Target: Tetrapyrrole methylase domain-containing protein from Archaeoglobales.

Target sequence: MLHVVGVGICRGHITERAKRLIEEAEIVYGSKRALELIGEYVKGESRVLRRFDECIRAEVEREAEKANVVVASTGDPMVAGLGKLFGGEVEPGISSVQVALARLGVDLCEVAVVDAHAKRFDRLDLLNRHLLILADRKFDLSIFGHRRVVVLENLCSEDERMLYGLADEMRLKSDYSIVFVRR

Starting minibinder sequence: MKYLLVYDRRTRVLKAFEVNKETGELIPLPNSVKIPEDKEEVVLKKLEKIASPDSFKSFIIFFISSKEEVEEVIESLKKEGFEVVPSPKLKL

Folding the sequences together gives this model.
């Protein structure tokens, strides 16, 4: 049996159901960060995911044929997470999107959530929504010109901070960045 | 060099920041003032005449291009007798 389980991004974000699935799992796969968030709940074997290739997908599937297996996904599996990379049931978690919206006091229905690797960035103004962009340090903010942006770096870590400025005057420095651009 | 006045609605503290022009990092200045509840509307309307606000649920940002203008606002509020408070980092 395979579950892809969202574990949240802060300590204390884990849901009761996610905790039970992890405790019942014979094998728990996850990144180093994901396993650190849930380490006290793992009763079986922990295995660190260092890459997401076909070899790893096949291993996880083989183990799930004979055991209860969890793949721990930081945040939520369907928000730039592992939910599309593996089969099995998806258990939701508290995503970086939800945390960002809470920090900003902005409703999810007021934003369009966009991955920085989206191919149609030149058409984002047609969405008639605020933009909430999941980004790494390679993302070029200058595509937004002189627009004011908020950048939330490293949510839920000691290095968490807010940056504010004009998009064409800023550079991202964190691979864990969320960019808010007001409509 | 660019500057912000950030009003935190939760604490009613008006904070001043210098914006790092290369990163957008908010560098706190020592000039923070607590706004009494009965003066909030008047102060915010005064600030809106200086800069267009960028409003969020818990705070309002006023983007100021002049250090002198930030200093004038803070000094005016101090002269009105508003409490001067320590200038912590902006917390979300």
């Amino acid at each position: 049996m395979l579950h892809v389980v969202g574990v949240g991004i802060c300590r204390g974000h884990i849901t009761e159901r996610a905790k039970r699935l992890i405790e019942e799992a014979e094998i728990v796969y996850g990144s180093k960060r994901a396993l650190e968030l849930i380490g006290e709940y793992v009763k079986g074997e922990s295995r660190v995911l260092r890459r997401f290739d076909e070899c790893i997908r096949a291993e996880v599937e083989r183990e799930a044929e004979k055991a209860n297996v969890v793949v721990a996904s930081t945040g939520d599996p369907m928000v730039a997470g592992l939910g599309k990379l593996f089969g099995g049931e998806v258990e939701p978690g508290i995503s970086s999107v939800q945390v960002a919206l809470a920090r900003l006091g902005v409703d999810l229905c007021e934003v369009a959530v966009v991955d920085a690797h989206a191919k149609r960035f030149d058409r984002l103004d047609l969405l008639n929504r605020h933009l909430l962009i999941l980004a790494d340090r390679k993302f070029d903010l200058s595509i937004f010109g002189h627009r004011r942006v908020v950048v939330l770096e490293n949510l839920c870590s000691e290095d968490e901070r807010m940056l504010y400025g004009l998009a064409d005057e800023m550079r991202l420095k964190s691979d864990y960045s969320i960019v808010f651009v007001r409509r | 060099m660019k500057y912000l006045l950030v009003y935190d609605r939760r604490t009613r503290v008006l904070k001043a920041f210098e914006v790092n022009k290369e990163t957008g990092e908010l560098i706190p200045l020592p000039n923070s003032v607590k706004i009494p509840e009965d003066k909030e509307e008047v102060v915010l309307k005064k600030l809106e005449k200086i800069a267009s606000p960028d409003s969020f649920k818990s705070f309002i940002i006023f983007f100021i291009s002049s250090k002198e203008e930030v200093e004038e606002v803070i000094e005016s509020l101090k002269k009105e007798g508003f409490e001067v408070v320590p200038s912590p980092k902006l917390k979300l």

All structures and effects here are computed predictions, and none has been confirmed by experiment.

## Variant 1: p.Leu92Ile

Leu92, in the binder's C-terminal loop, rests against target Arg103, Leu152 and Met162. The change to isoleucine is predicted to be neutral, and the starting design remains the parent for the next edit. Ile92 keeps Arg103 and Met162 but no longer reaches Leu152, which suggests that this patch accepts either branching pattern in an aliphatic side chain of this size.

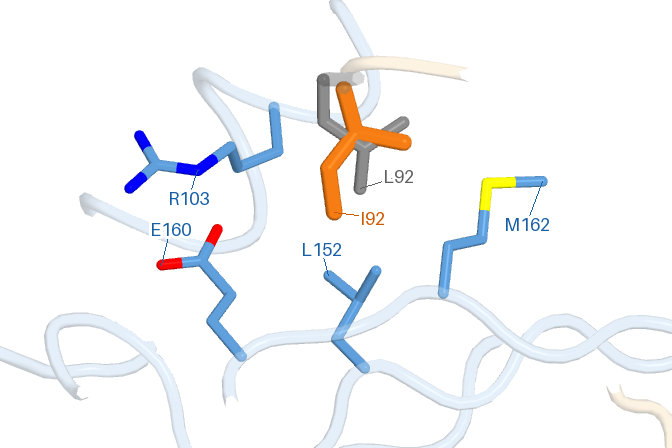
Binder edit p.Leu92Ile, with the old side chain in gray, the new one in orange, and target Arg103, Leu152, Glu160 and Met162 in blue. Throughout, dashed lines are the polar contacts of just the one model drawn; only those that persist from model to model count as bonds in the text.

## Variant 2: p.Pro53Lys

Binder Pro53 lies in a loop and has no consistent contact with the target. With lysine here, the design ranks worse and is set aside. The variant cannot be placed reliably on the target, so contacts offer no explanation. Proline restricts the backbone and may help position binder Ser52 and Asp54, which both hydrogen-bond to the target.

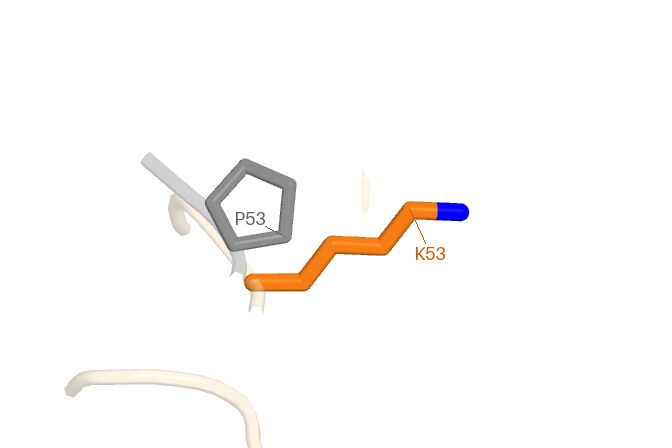
Binder edit p.Pro53Lys, with no target residue near enough to be drawn.

## Variant 3: p.Glu25Met

Glu25, on binder strand 3, forms a salt bridge with target Arg161. Computed binding goes down with methionine, and the parent stays. The binding pose becomes uncertain. Methionine is similarly long but carries no charge, so loss of the ion pair is a likely cause.

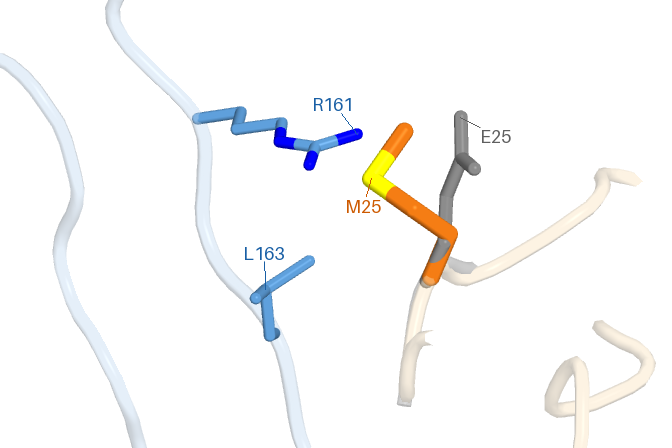
Binder edit p.Glu25Met beside target Arg161 and Leu163, with the variant laid onto the parent's pose.

## Variant 4: p.Ile61Glu

Ile61, on binder strand 4, lies against target Tyr164. The predicted effect of glutamate is negative, so isoleucine is retained. No dependable arrangement of the complex emerges. A carboxylate is costly to remove from water, and it probably makes a poor substitute for a hydrocarbon side chain beside the tyrosine ring.

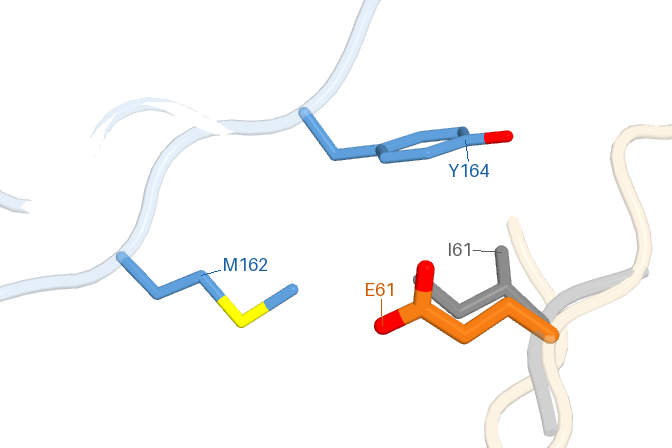
Binder edit p.Ile61Glu near target Met162 and Tyr164, with the variant superimposed on the parent's pose.

## Variant 5: p.Lys2Arg + p.Glu25Asn

Binder Lys2, in the N-terminal loop, only grazes target Leu166 and Glu169, while binder Glu25 pairs with target Arg161. Together the edits are predicted to be deleterious, and neither is kept. The pose is too uncertain to assign new contacts. Asparagine, like methionine, removes the negative charge at position 25, which would fit both results, although a contribution from Arg2 cannot be excluded.

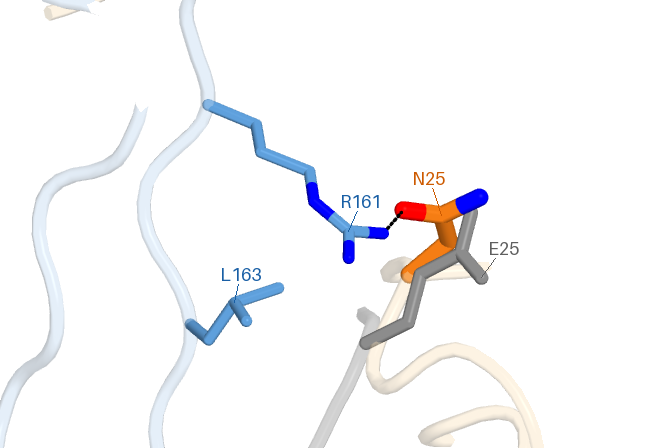
Binder edit p.Glu25Asn with target Arg161 and Leu163.

## Variant 6: p.Leu26Met

Leu26, on binder strand 3, makes only glancing contact with target Met162 and Tyr164. Computed binding goes up sharply with methionine, and this variant becomes the parent. Binder Met26 now settles against target Met162. Its unbranched, flexible side chain probably reaches a nonpolar surface that the forked end of leucine fits poorly.

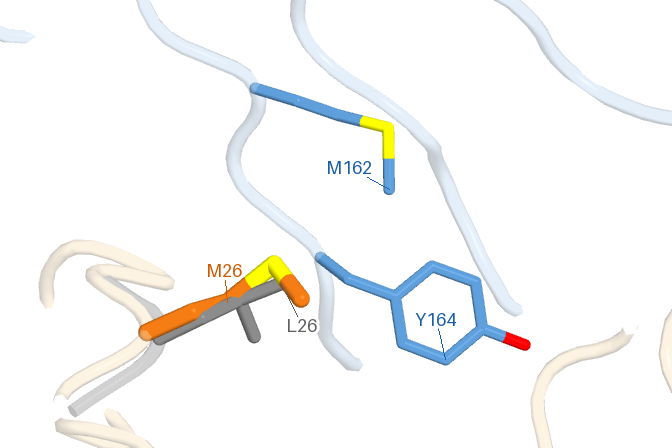
Binder edit p.Leu26Met with target Met162 and Tyr164.

## Variant 7: p.Lys57Arg

Lys57 sits in a binder loop against target Gly105. Arginine ranks about level with the parent and is not carried forward. Arg57 keeps the Gly105 contact and adds a main-chain hydrogen bond with the backbone of target Leu104, while binder Phe63 loses contact with target Arg148. The gain and loss may offset each other, or the two long, basic side chains may simply be interchangeable here.

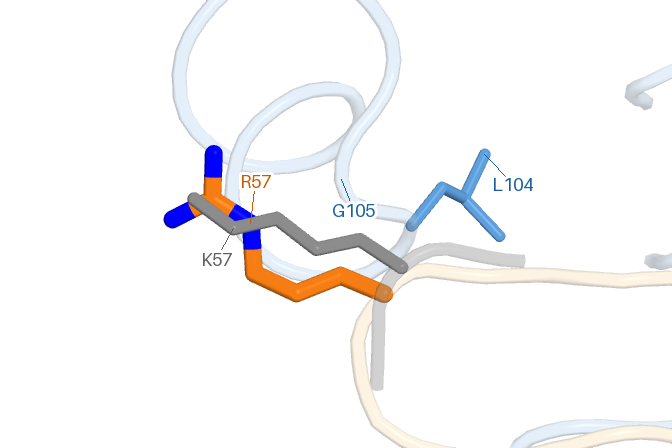
Binder edit p.Lys57Arg next to target Leu104 and Gly105.

## Variant 8: p.Glu22Trp + p.Leu92Trp

Both edits fall in binder loops. Glu22 shares a backbone-to-backbone hydrogen bond with target Arg171, and Leu92 contacts target Arg103 and Met162. The double variant ranks far worse and is dropped. It has no trustworthy pose from which to read contacts. A bulky indole may crowd the patch around position 92 or disturb the loop at position 22, but the two effects cannot be separated.

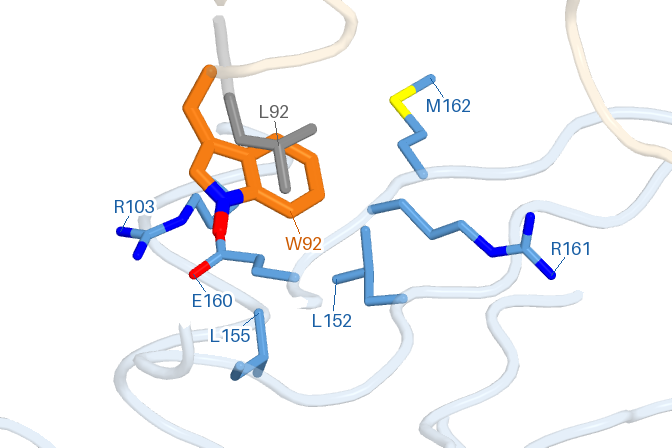
Binder edit p.Leu92Trp among target Arg103, Leu152, Leu155, Glu160, Arg161 and Met162.

## Variant 9: p.Leu4Trp

Leu4, on binder strand 1, presses against target Tyr164. Tryptophan is predicted to be strongly deleterious, so leucine stays. Where the binder sits on the target is no longer clear. In the starting design, binder Asp54, Ile61 and Phe63 also gather around this tyrosine, and there is probably too little room for a large ring system.

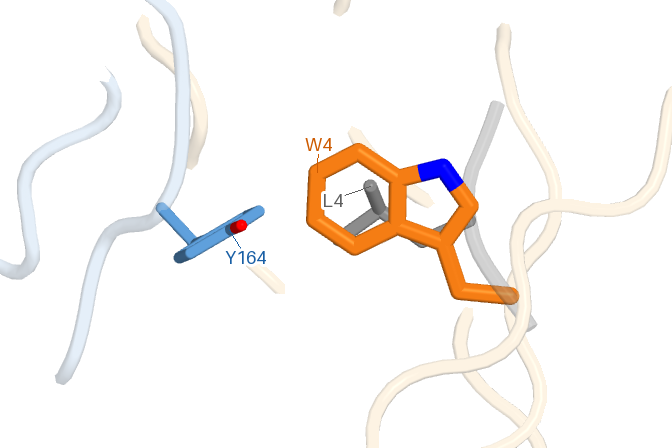
Binder edit p.Leu4Trp beside target Tyr164.

## Variant 10: p.Gly24Ser

The backbone of Gly24, on binder strand 3, hydrogen-bonds to the backbone of Tyr164 in a target strand. For serine the predicted effect is strongly negative, and the parent is unchanged. Ser24 touches target Met170 and binder Met26 gains contact with target Leu163, but the bond to Tyr164 disappears, as does the one between binder Glu22 and target Arg171. Even a small side chain seems to keep the two backbones from approaching properly, and the added packing does not compensate.

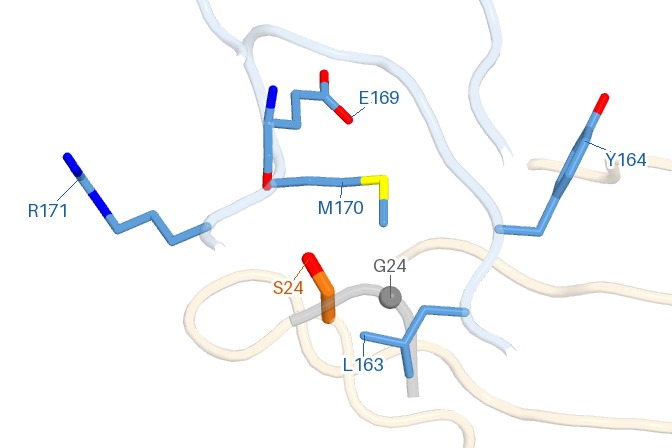
Binder edit p.Gly24Ser with target Leu163, Tyr164, Glu169, Met170 and Arg171.

## Variant 11: p.Ser52Asp + p.Leu92Ile

Binder loop residue Ser52 makes a backbone hydrogen bond to target Arg148, and binder Leu92 lies against target Arg103 and Met162. This pair of edits ranks better, and both pass into the new parent. Asp52 preserves the hydrogen bond, while Ile92 keeps both contacts and adds target Glu160. A negative charge near Arg148 could help, as could the altered packing at the C terminus. Isoleucine alone is neutral in the starting design, but that design lacks Met26, so neither edit can take the credit.

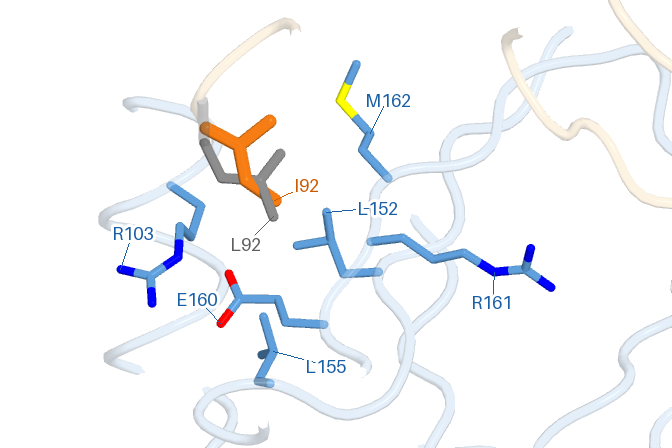
Binder edit p.Leu92Ile among target Arg103, Leu152, Leu155, Glu160, Arg161 and Met162.

## Variant 12: p.Phe63Pro

Phe63, on binder strand 4, spreads across target Arg148, Tyr164, Gly165 and Leu166. Proline is predicted to be beneficial and joins the parent. Pro63 touches only Arg148, but binder Met1 now covers target Tyr164, Gly165 and Leu166. Binder Asp54 loses its packing against Arg148.

Proline often disrupts strands because it lacks a backbone NH. Here its compact ring may free space for the N-terminal methionine, which perhaps fits that surface better than phenylalanine does.

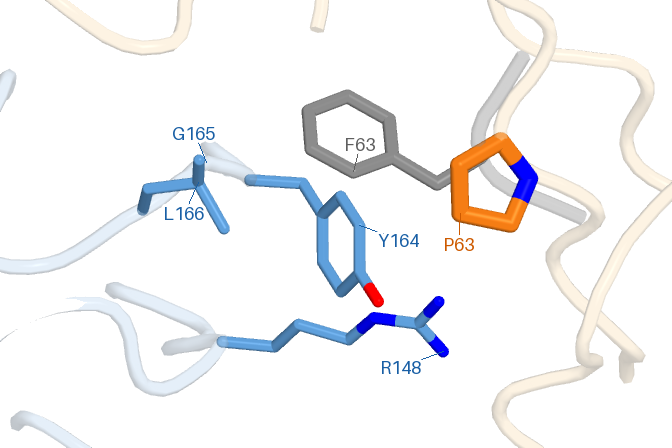
Binder edit p.Phe63Pro with target Arg148, Tyr164, Gly165 and Leu166.

## Variant 13: p.Ser32Gly

Ser32 belongs to a binder loop and has no persistent partner on the target. Computed binding is essentially unchanged with glycine, and the parent keeps serine. Gly32 has no regular partner either, so the extra backbone freedom appears to matter little to the interface.

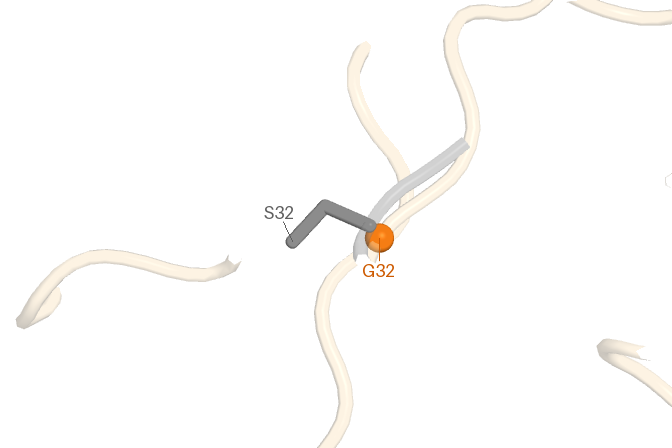
Binder edit p.Ser32Gly, with no target residue close enough to show.

## Variant 14: p.Ile64Leu

Ile64 follows Pro63 on binder strand 4 and makes no sustained contact with the target. The predicted effect of leucine is neutral, and the edit is not adopted. Leu64 likewise does not engage the target, and the exchange of one hydrophobic isomer for another presumably leaves the strand much as it is.

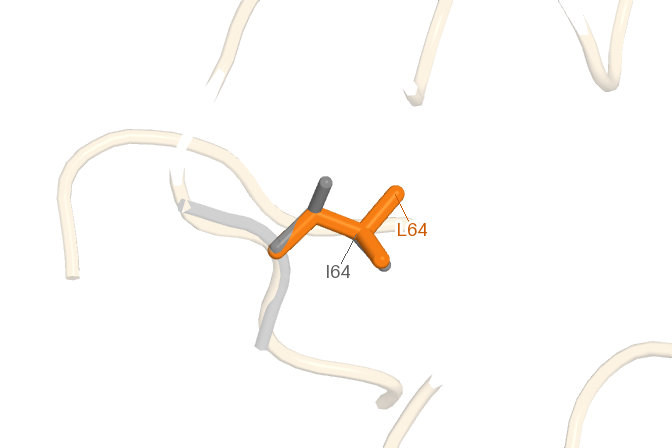
Binder edit p.Ile64Leu, with no target residue within drawing range.

## Variant 15: p.Asp52Ser

In the current parent, binder Asp52 forms both a backbone hydrogen bond and a salt bridge with target Arg148. Returning to serine leaves the ranking about the same, and aspartate stays. Ser52 retains the hydrogen bond without the ion pair. The charge therefore seems dispensable in this background, which cautions against attributing the gain in variant 11 to Asp52 alone.

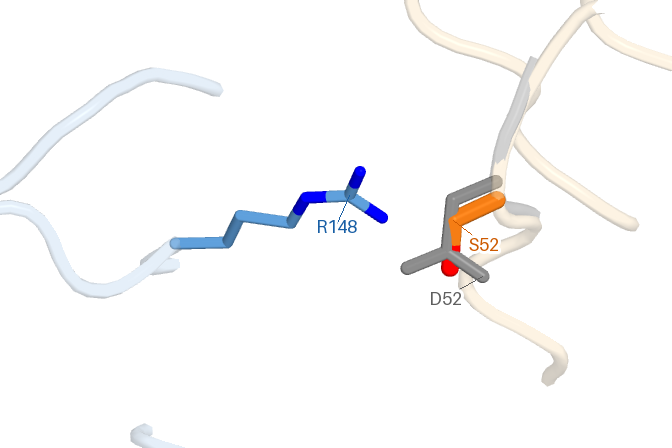
Binder edit p.Asp52Ser beside target Arg148.

## Variant 16: p.Phe59Trp

Phe59, on binder strand 4, leans on target Met162. With tryptophan, computed binding goes down steeply, and the edit is discarded. Trp59 still touches Met162. Binder Glu25 gains packing against target Arg161 and Leu163, and binder Met26 gains a hydrogen bond between its backbone and that of Met162. However, binder Met1 loses target Gly165 and Leu166, and binder Glu22 loses its backbone bond with target Arg171. The larger ring probably shifts the binder, tightening one end of the interface at the expense of the other.

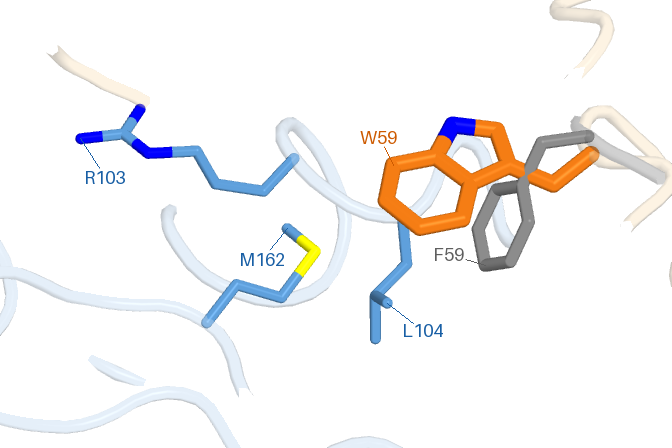
Binder edit p.Phe59Trp near target Arg103, Leu104 and Met162, with the parent binder laid onto the new pose.

## Final design

The best design is variant 12, which carries p.Leu26Met + p.Ser52Asp + p.Phe63Pro + p.Leu92Ile. It ranks far better than the start, and its interface is predicted with confidence.

Final sequence: MKYLLVYDRRTRVLKAFEVNKETGEMIPLPNSVKIPEDKEEVVLKKLEKIADPDSFKSFIIFPISSKEEVEEVIESLKKEGFEVVPSPKLKI

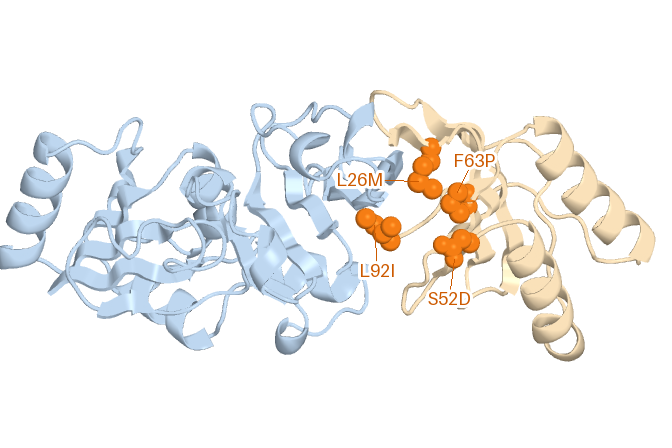
The whole final complex, with the target in pale blue, the binder in pale orange and the side chains that differ from the start as orange spheres.

## What this target wants from a binder

The predictions favor close backbone pairing and well-fitted nonpolar packing along the target strand that carries Arg161, Met162 and Tyr164. Binder strand 3 supplies much of this. Glycine at position 24 allows the backbone bond to Tyr164, glutamate at 25 pairs with Arg161, and flexible methionine at 26 meets Met162 and gives the largest predicted gain. Nearby, the backbone of binder Glu22 bonds to target Arg171.

Around target Tyr164, the favored binder side chains are hydrophobic and moderate in size: Leu4, Ile61 and Met1, which takes up its contacts when position 63 is proline. At target Met162, phenylalanine is preferred to tryptophan at binder position 59, and either leucine or isoleucine serves at 92.

In the binder loop, Pro53 is preferred to lysine, position 52 accepts serine or aspartate, and position 57 accepts lysine or arginine. Binder Asp54 bonds to target Tyr164 and Arg182, and binder Phe56 covers target Leu104, Val150 and Phe180, although no variant tests these two.

The predictions disfavor adding a side chain at binder position 24, removing the charge at 25, introducing an acid at 61, and placing tryptophan at 4, at 59, or at 22 and 92 together. They favor edits that improve the local fit while leaving the existing backbone hydrogen bonds intact.